# Side-chain swaps in a minibinder for a Dongia DUF6285 protein

The target is a DUF6285 domain-containing protein from Dongia, possibly just one domain of it, and the starting design is a three-helix minibinder of 71 residues.

Target sequence: MKQRPGPDALVEAALATLQEELLPGLKGRQKYLGAMIARALQVARATQAAAHELEAEERASLSRLYERRIEGDLVEARRQLAADIRARRFQPGSPAETRLLDHLVETTAHDLRIANIKYLAQRQRRHGAESAV

Starting design: DDEDDEDDSRRRIVRFLRAQVELIAEVFIADIPDEDEEDAEEFEGAREAAFSLFEAFLDAPRALEYLKELQ

The predicted pose of the binder on its target:
Amino acid sequence: MKQRPGPDALVEAALATLQEELLPGLKGRQKYLGAMIARALQVARATQAAAHELEAEERASLSRLYERRIEGDLVEARRQLAADIRARRFQPGSPAETRLLDHLVETTAHDLRIANIKYLAQRQRRHGAESAV
Amino acid sequence: DDEDDEDDSRRRIVRFLRAQVELIAEVFIADIPDEDEEDAEEFEGAREAAFSLFEAFLDAPRALEYLKELQ
């Protein structure tokens, strides 16, 4: 028995209705706008569904970057990383720079998963012999 | 020398972050058709709206957040 839908259920229903009932009848600019709205709803839904997991993964990634357990506020940890980059703590070619780039790749991979998981799967198949994102 | 603008460490990271942001933006709109010559202006508007929606619905990609902090 449902009491009332939550934000993720409402977004899912709107997305399904848009994709199944509206988009097939649209052409030109309206179809592009509809597709973009659908993508934005997909991103909103994926962000909400993954929020806790993404935070845990980011903390783990930062812990690998700094080679210590990152505790406390992730907002502060991100600010510290930006400050360390500005202070040139990641010299070109150093092991620290390698760990930084690995961290940035990992965070981008998470953002890409949220942005368009189907495209990433298609791109992987087309570029299977080349470097993946 | 103040004309030596080699901040290789920061500039490498900024360039890397820009590439990441561009990739995320391209992936966000990848399924939207953009090769039809008749729709060129519609594709331009769609990409612009996609970036606006992207910023409005995400707490900014981490790459974009770092890029803003470093510039």

The binder's first helix lays I13, F16, I24 and V27 along a largely nonpolar target strip that includes L100, L104, V105 and L112. The following loop and second helix cover target Y32, M36 and A40, while the third helix rests near target R78 and A82. Salt bridges join binder D7, R12, D31 and R62 to target R88, E97, R39 and E58, respectively.

All structures and binding changes here are a computer model's predictions, not laboratory observations. Each trial makes its swaps in the binder and is compared with the current lead, initially the starting design.

## D8A + F16Y

What happens with D8A + F16Y in the first helix?

The pair is predicted to weaken binding. Binder D8 only grazes target P92, whereas F16 lies against target L101, L104 and V105. The variant cannot be placed reliably. Tyrosine's hydroxyl may suit that greasy patch poorly, but the swaps are not tested separately.

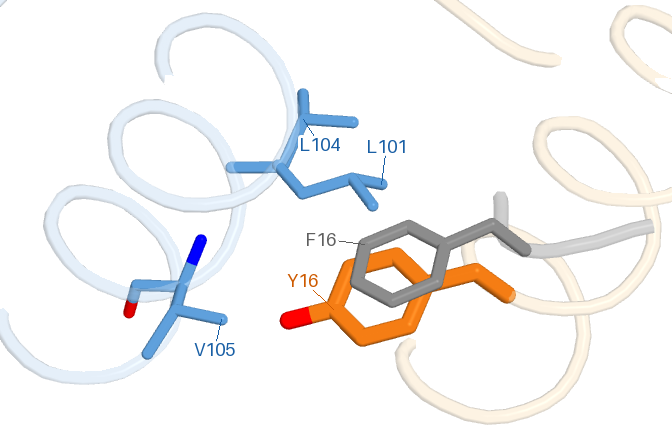
F16Y beside target L101, L104 and V105, with the old side chain gray, the new one orange and target residues blue. Dashes in these pictures mark polar contacts in a single prediction; the text counts only contacts that most of the models share.

## I13L

Can leucine stand in for isoleucine through I13L?

This variant ranks worse. Binder I13 nestles against target I85 and L100, and leucine yields no dependable pose. The two side chains are equal in size, so the branch position may matter.

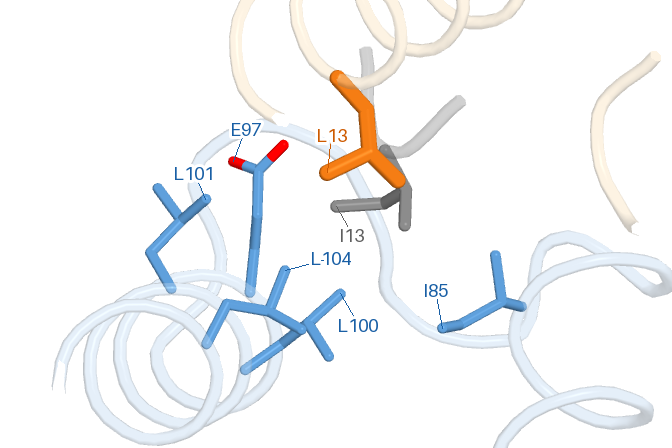
I13L among target I85, L100 and L104.

## A46L + P61S

How does A46L + P61S fare?

It is expected to enhance affinity and becomes the current lead. In the second helix, A46 hardly reaches target Y32 and M36, while leucine presses against target R29 and Y32, plausibly filling spare room. Loop position 61 touches target D111 as either proline or serine. Binder E26 also gains a hydrogen bond to target Y119. Neither swap can be credited alone.

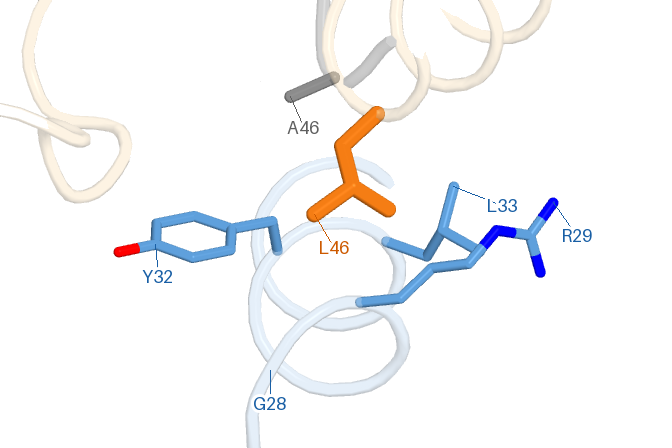
A46L near target R29, Y32 and L33, with the old binder laid onto the new pose.

## L17K

What does L17K do in the first helix?

It is expected to make a far weaker binder. Although L17 now only brushes target T108, lysine leaves the docking uncertain. The cost may come from burying a charge or disturbing the binder's own packing.

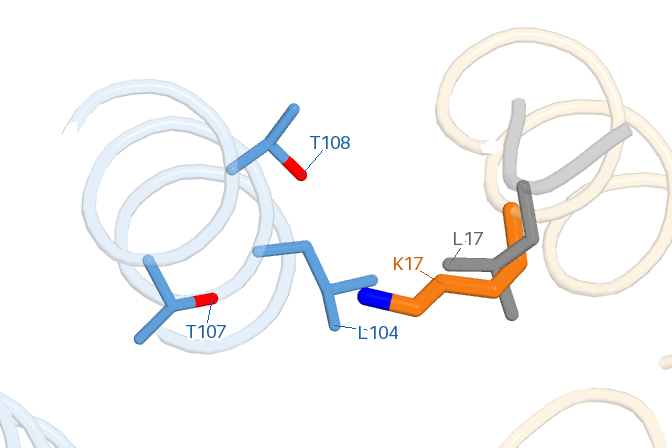
L17K near target L104, T107 and T108.

## F28V

And F28V, at the end of that helix?

It scores below the current lead. Binder F28 rests on target M36, R39 and V43, and its backbone hydrogen-bonds to R39. Valine retains only a glancing contact with R39, and binder I32 loses target A35 and M36. The ring's bulk probably supports this whole corner.

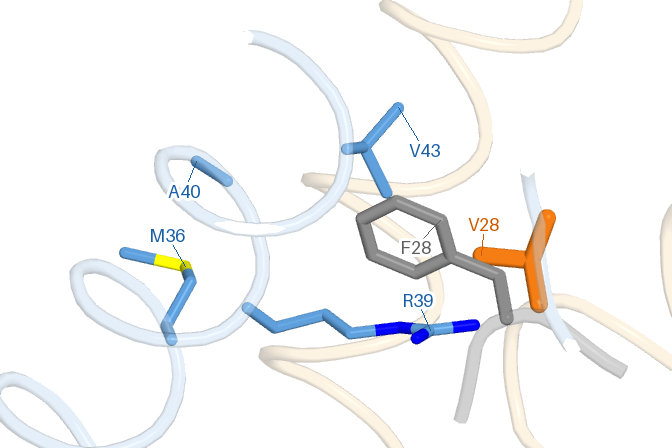
F28V beside target M36, R39 and V43.

## R12Y

How does the first helix take R12Y?

The swap is predicted to weaken binding greatly. Binder R12 forms a salt bridge with target E97, which neutral tyrosine cannot reproduce. No convincing pose emerges, suggesting that the charge pair helps anchor this end.

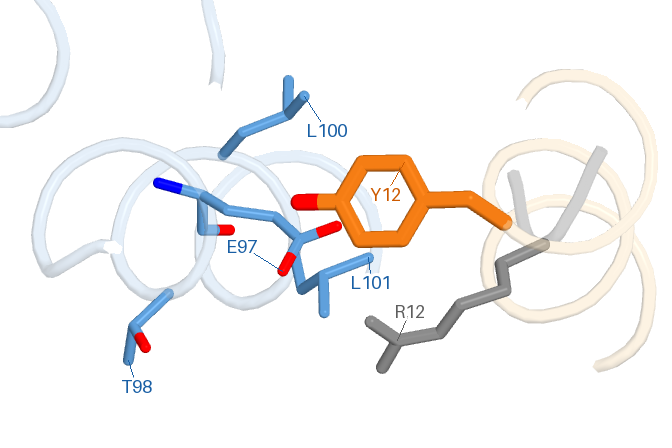
R12Y near target E97 and L101, with the variant laid onto the earlier design's pose.

## L17W + R62K

What comes of L17W + R62K?

The combination ranks far worse. Binder L17 skims target T108, and third-helix R62 pairs with target E58; the variant has no trustworthy placement. Lysine preserves the charge, so crowding by tryptophan is a plausible but unproven cause.

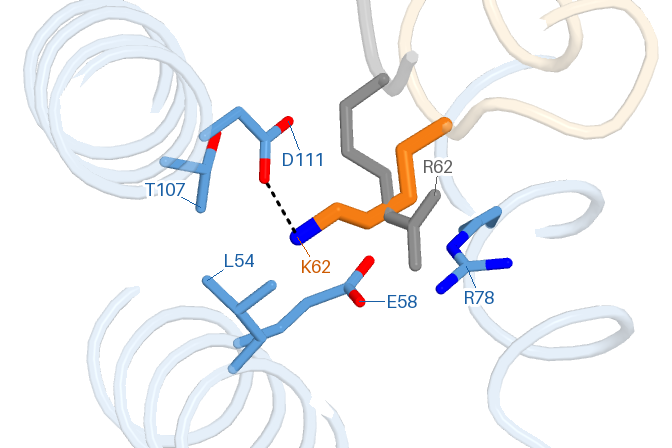
R62K near target E58, R78 and D111.

## F16S + A49L

Where does F16S + A49L leave the design?

It scores far below the current lead. Binder F16 sits on target L104 and V105, which serine scarcely reaches. Second-helix position 49 stays marginal, grazing target R29 and L33 as alanine, then L33 and M36 as leucine. Losing the ring's nonpolar surface is the likelier problem.

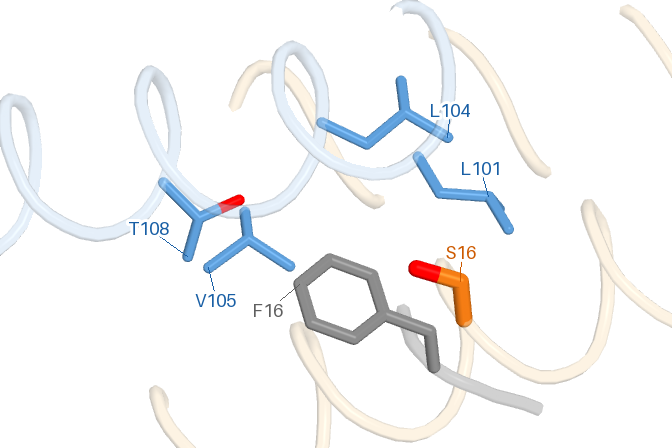
F16S facing target L101, L104 and V105.

## V27M + R62L

What is the effect of V27M + R62L?

Together they are expected to reduce affinity sharply. Methionine keeps the contacts of binder V27 with target L112, A115, N116 and Y119. Leucine at 62 still touches target R78 but gives up the salt bridge to target E58. That loss may contribute, as may the vanished bridge from binder D7 to target R88.

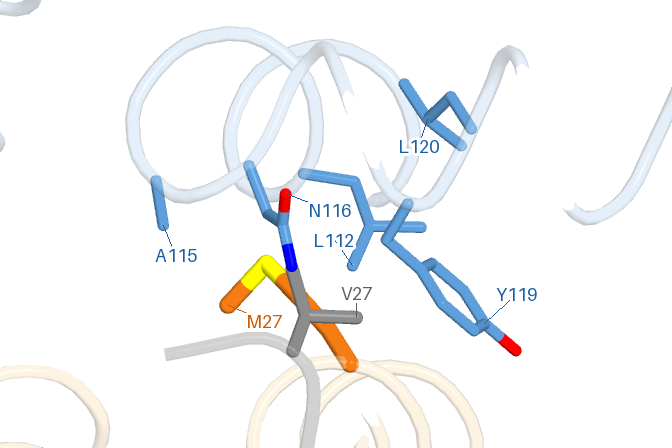
V27M among target L112, A115, N116 and Y119.

## S61E

How does S61E behave in the loop before the third helix?

The result is expected to be a much weaker binder. S61 lies against target D111, and with glutamate the model cannot settle on an arrangement. Repulsion between neighboring acids is a reasonable explanation.

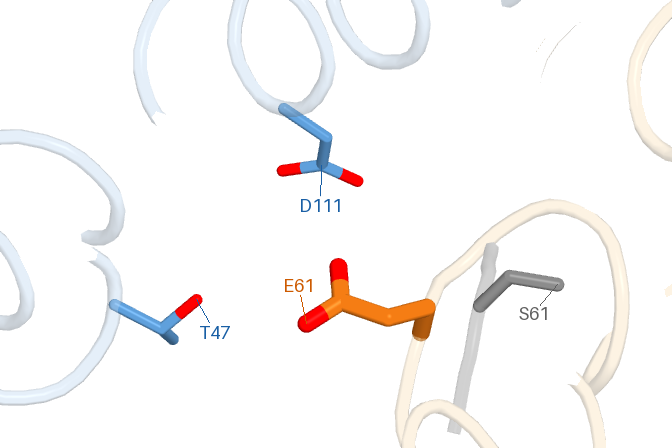
S61E near target T47 and D111.

## E26K + Y66W

What follows from E26K + Y66W?

This pair ranks far worse. Binder E26 hydrogen-bonds to target Y119 and pairs with target R123, while third-helix Y66 lies on target R78, L81 and L104. No reliable complex is found. Charge reversal beside an arginine and the larger ring could both hurt.

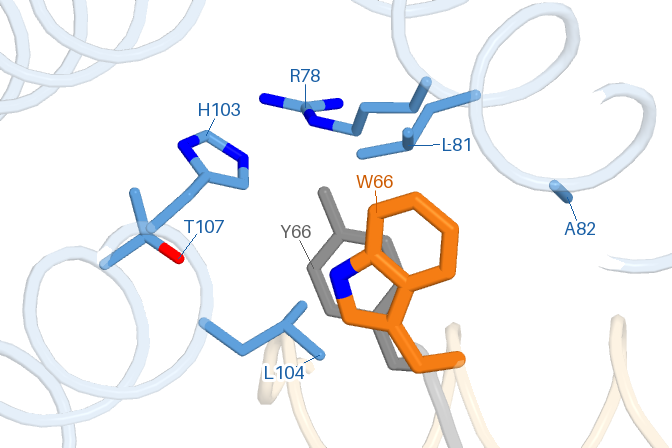
Y66W near target R78, L81 and L104.

## R62K

What does R62K do by itself?

It is predicted to strengthen binding and is carried forward. Like arginine, lysine pairs with target E58 and hydrogen-bonds to target D111 through the backbone. It adds a hydrogen bond to target H110 and packing against target E58 and T107. Its smaller charged tip may fit better here, and the result points to L17W as the liability in the earlier pairing.

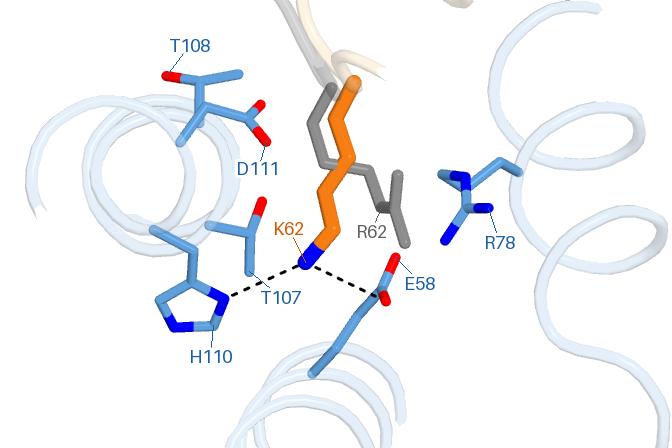
R62K among target E58, R78, T107, H110 and D111.

## Y66W

And Y66W without an accompanying swap?

It scores far below the current lead. Tryptophan keeps target L81 and L104 but trades tyrosine's contact with target R78 for A82. Binder I13 loses target I85, and binder F28 loses its hydrogen bond to target R39. The larger ring may shift the binder's seating.

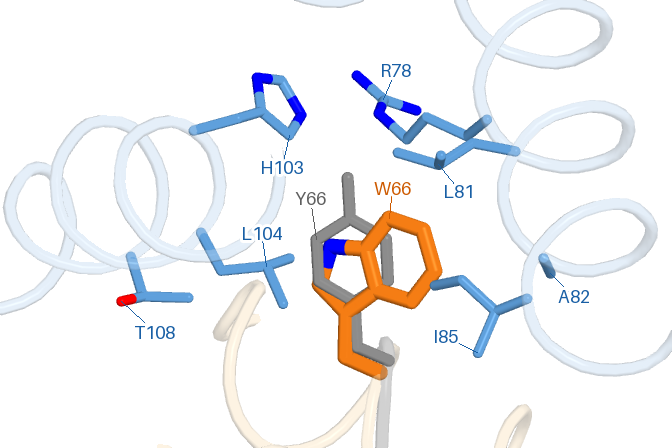
Y66W beside target R78, L81, A82 and L104.

## I24L + I32F

How do the two nonpolar swaps I24L + I32F play out?

They are expected to give a stronger binder, which becomes the current lead. First-helix position 24 keeps target L112 and adds D111. In the loop, phenylalanine retains isoleucine's contacts with target Y32, A35 and M36 and extends to R39. Broader surface coverage may explain the gain, though each swap's share is unknown.

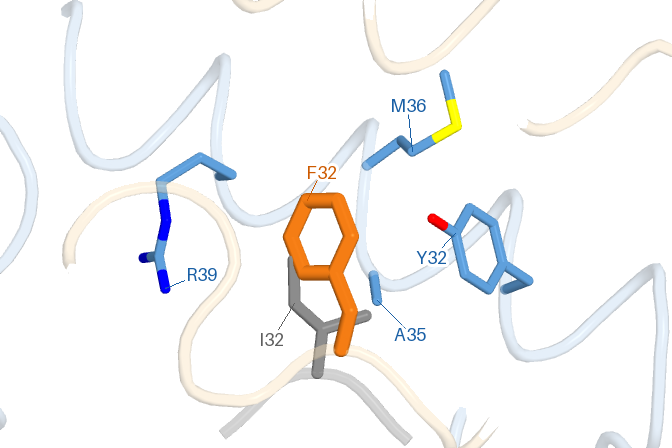
I32F against target Y32, A35, M36 and R39.

## E35K + A50G

What changes with E35K + A50G?

The variant is predicted to weaken binding. Loop residue E35 touches target Y32, whereas lysine finds no lasting partner. Second-helix A50 rests on target Y32 and M36, but glycine only skims target L33 and M36. Both swaps uncover the target's tyrosine, and glycine may also loosen the helix.

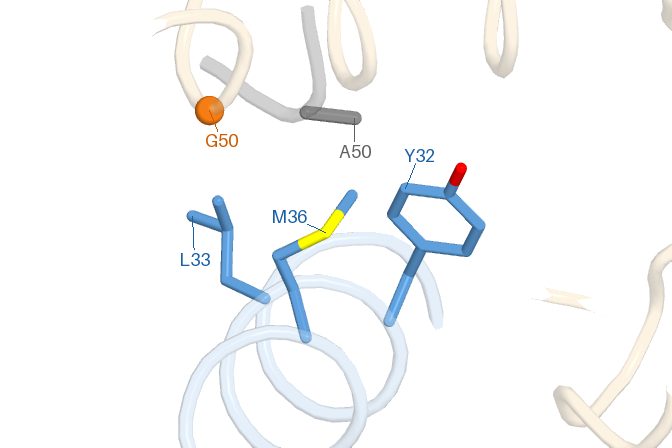
A50G near target Y32, L33 and M36.

## L53V + L70S

What about L53V + L70S, in the second and third helices?

Their predicted effect is to reduce affinity greatly. Position 53 keeps target M36 but loses A40, and position 70 keeps target I85 but loses A82. Binder E69 also loses its salt bridge to target R86. The shorter side chains probably leave gaps over the target's alanines.

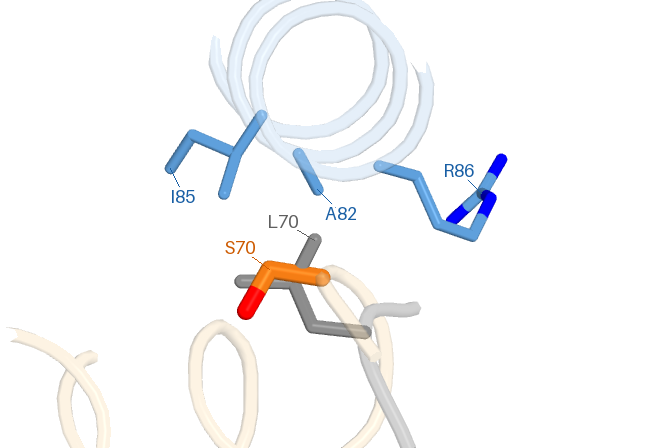
L70S near target A82, I85 and R86.

## F16M + A63Y

How does F16M + A63Y compare?

It ranks far worse. Position 16 moves from target L104 and V105 to L101 and L104. Third-helix A63 barely meets target T108 and D111, while tyrosine hydrogen-bonds to both. These added bonds do not account for the drop; losing the phenylalanine ring or crowding at 63 might.

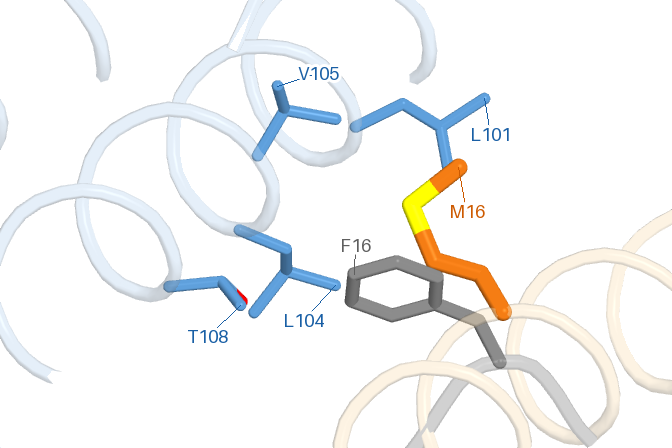
F16M among target L101, L104, V105 and T108.

## F16H + D31S

What results from F16H + D31S?

A far weaker binder is expected, and its placement is unresolved. Histidine is more polar than the F16 that covers target L104 and V105. Serine removes the charge of loop residue D31, which pairs with target R39 and hydrogen-bonds to target N116. Either change could be responsible.

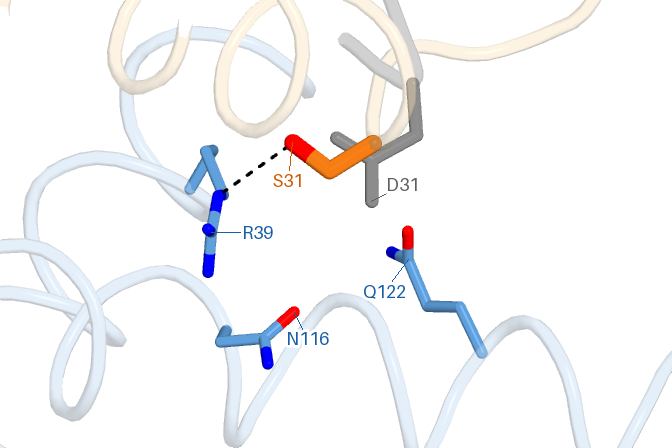
D31S near target R39 and N116.

## E26Q + S61L

What does E26Q + S61L bring?

It scores far below the current lead, without a credible pose. Glutamine lacks the charge that pairs binder E26 with target R123, and leucine puts a greasy bulk where binder S61 meets target D111. Both are plausible costs.

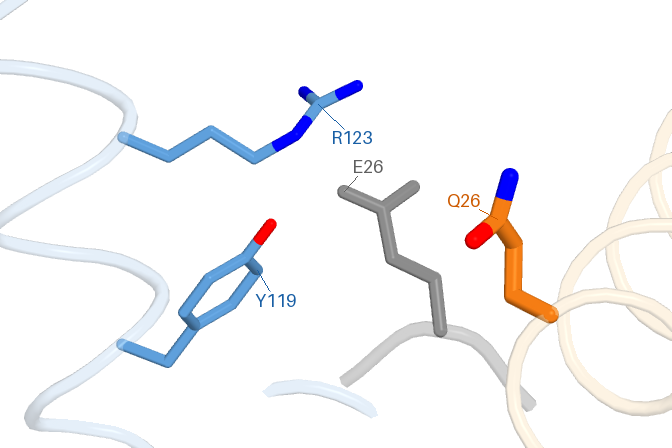
E26Q near target Y119 and R123, with the variant laid onto the earlier design's pose.

## The best design

The best design carries I24L + I32F + A46L + P61S + R62K. It ranks far better than the start, and its interface is predicted with confidence.

Final sequence: DDEDDEDDSRRRIVRFLRAQVELLAEVFIADFPDEDEEDAEEFEGLREAAFSLFEAFLDASKALEYLKELQ

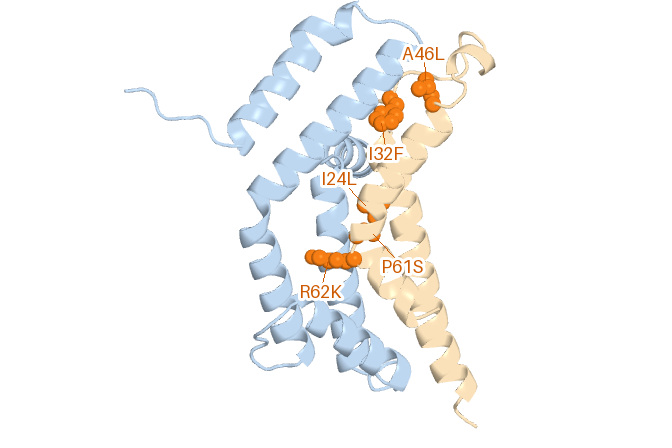
The final complex, with the target pale blue, the binder pale orange and side chains that differ from the start as orange spheres.

## What this target wants

The predictions favor well-fitted nonpolar side chains: binder I13 and F16 over the patch around target L104, F28 by target R39, and Y66 against target R78 and L81. They also favor L24 by target L112 and F32, L46, A50 and L53 over the face bearing target Y32 and M36, with L70 by target A82. Evidence for these last positions, and for F16, comes from paired swaps.

Among polar contacts, the predictions favor binder R12 opposite target E97, lysine at 62 by target E58 and H110, and a small, uncharged residue at 61. Less directly, they support keeping binder E26 and D31 opposite target R123 and R39.

They argue against lysine or tryptophan at binder position 17, an acid at 61, tryptophan at 66 and shrinking the nonpolar anchors. Even a similar side chain or an extra hydrogen bond is no assurance of better predicted binding.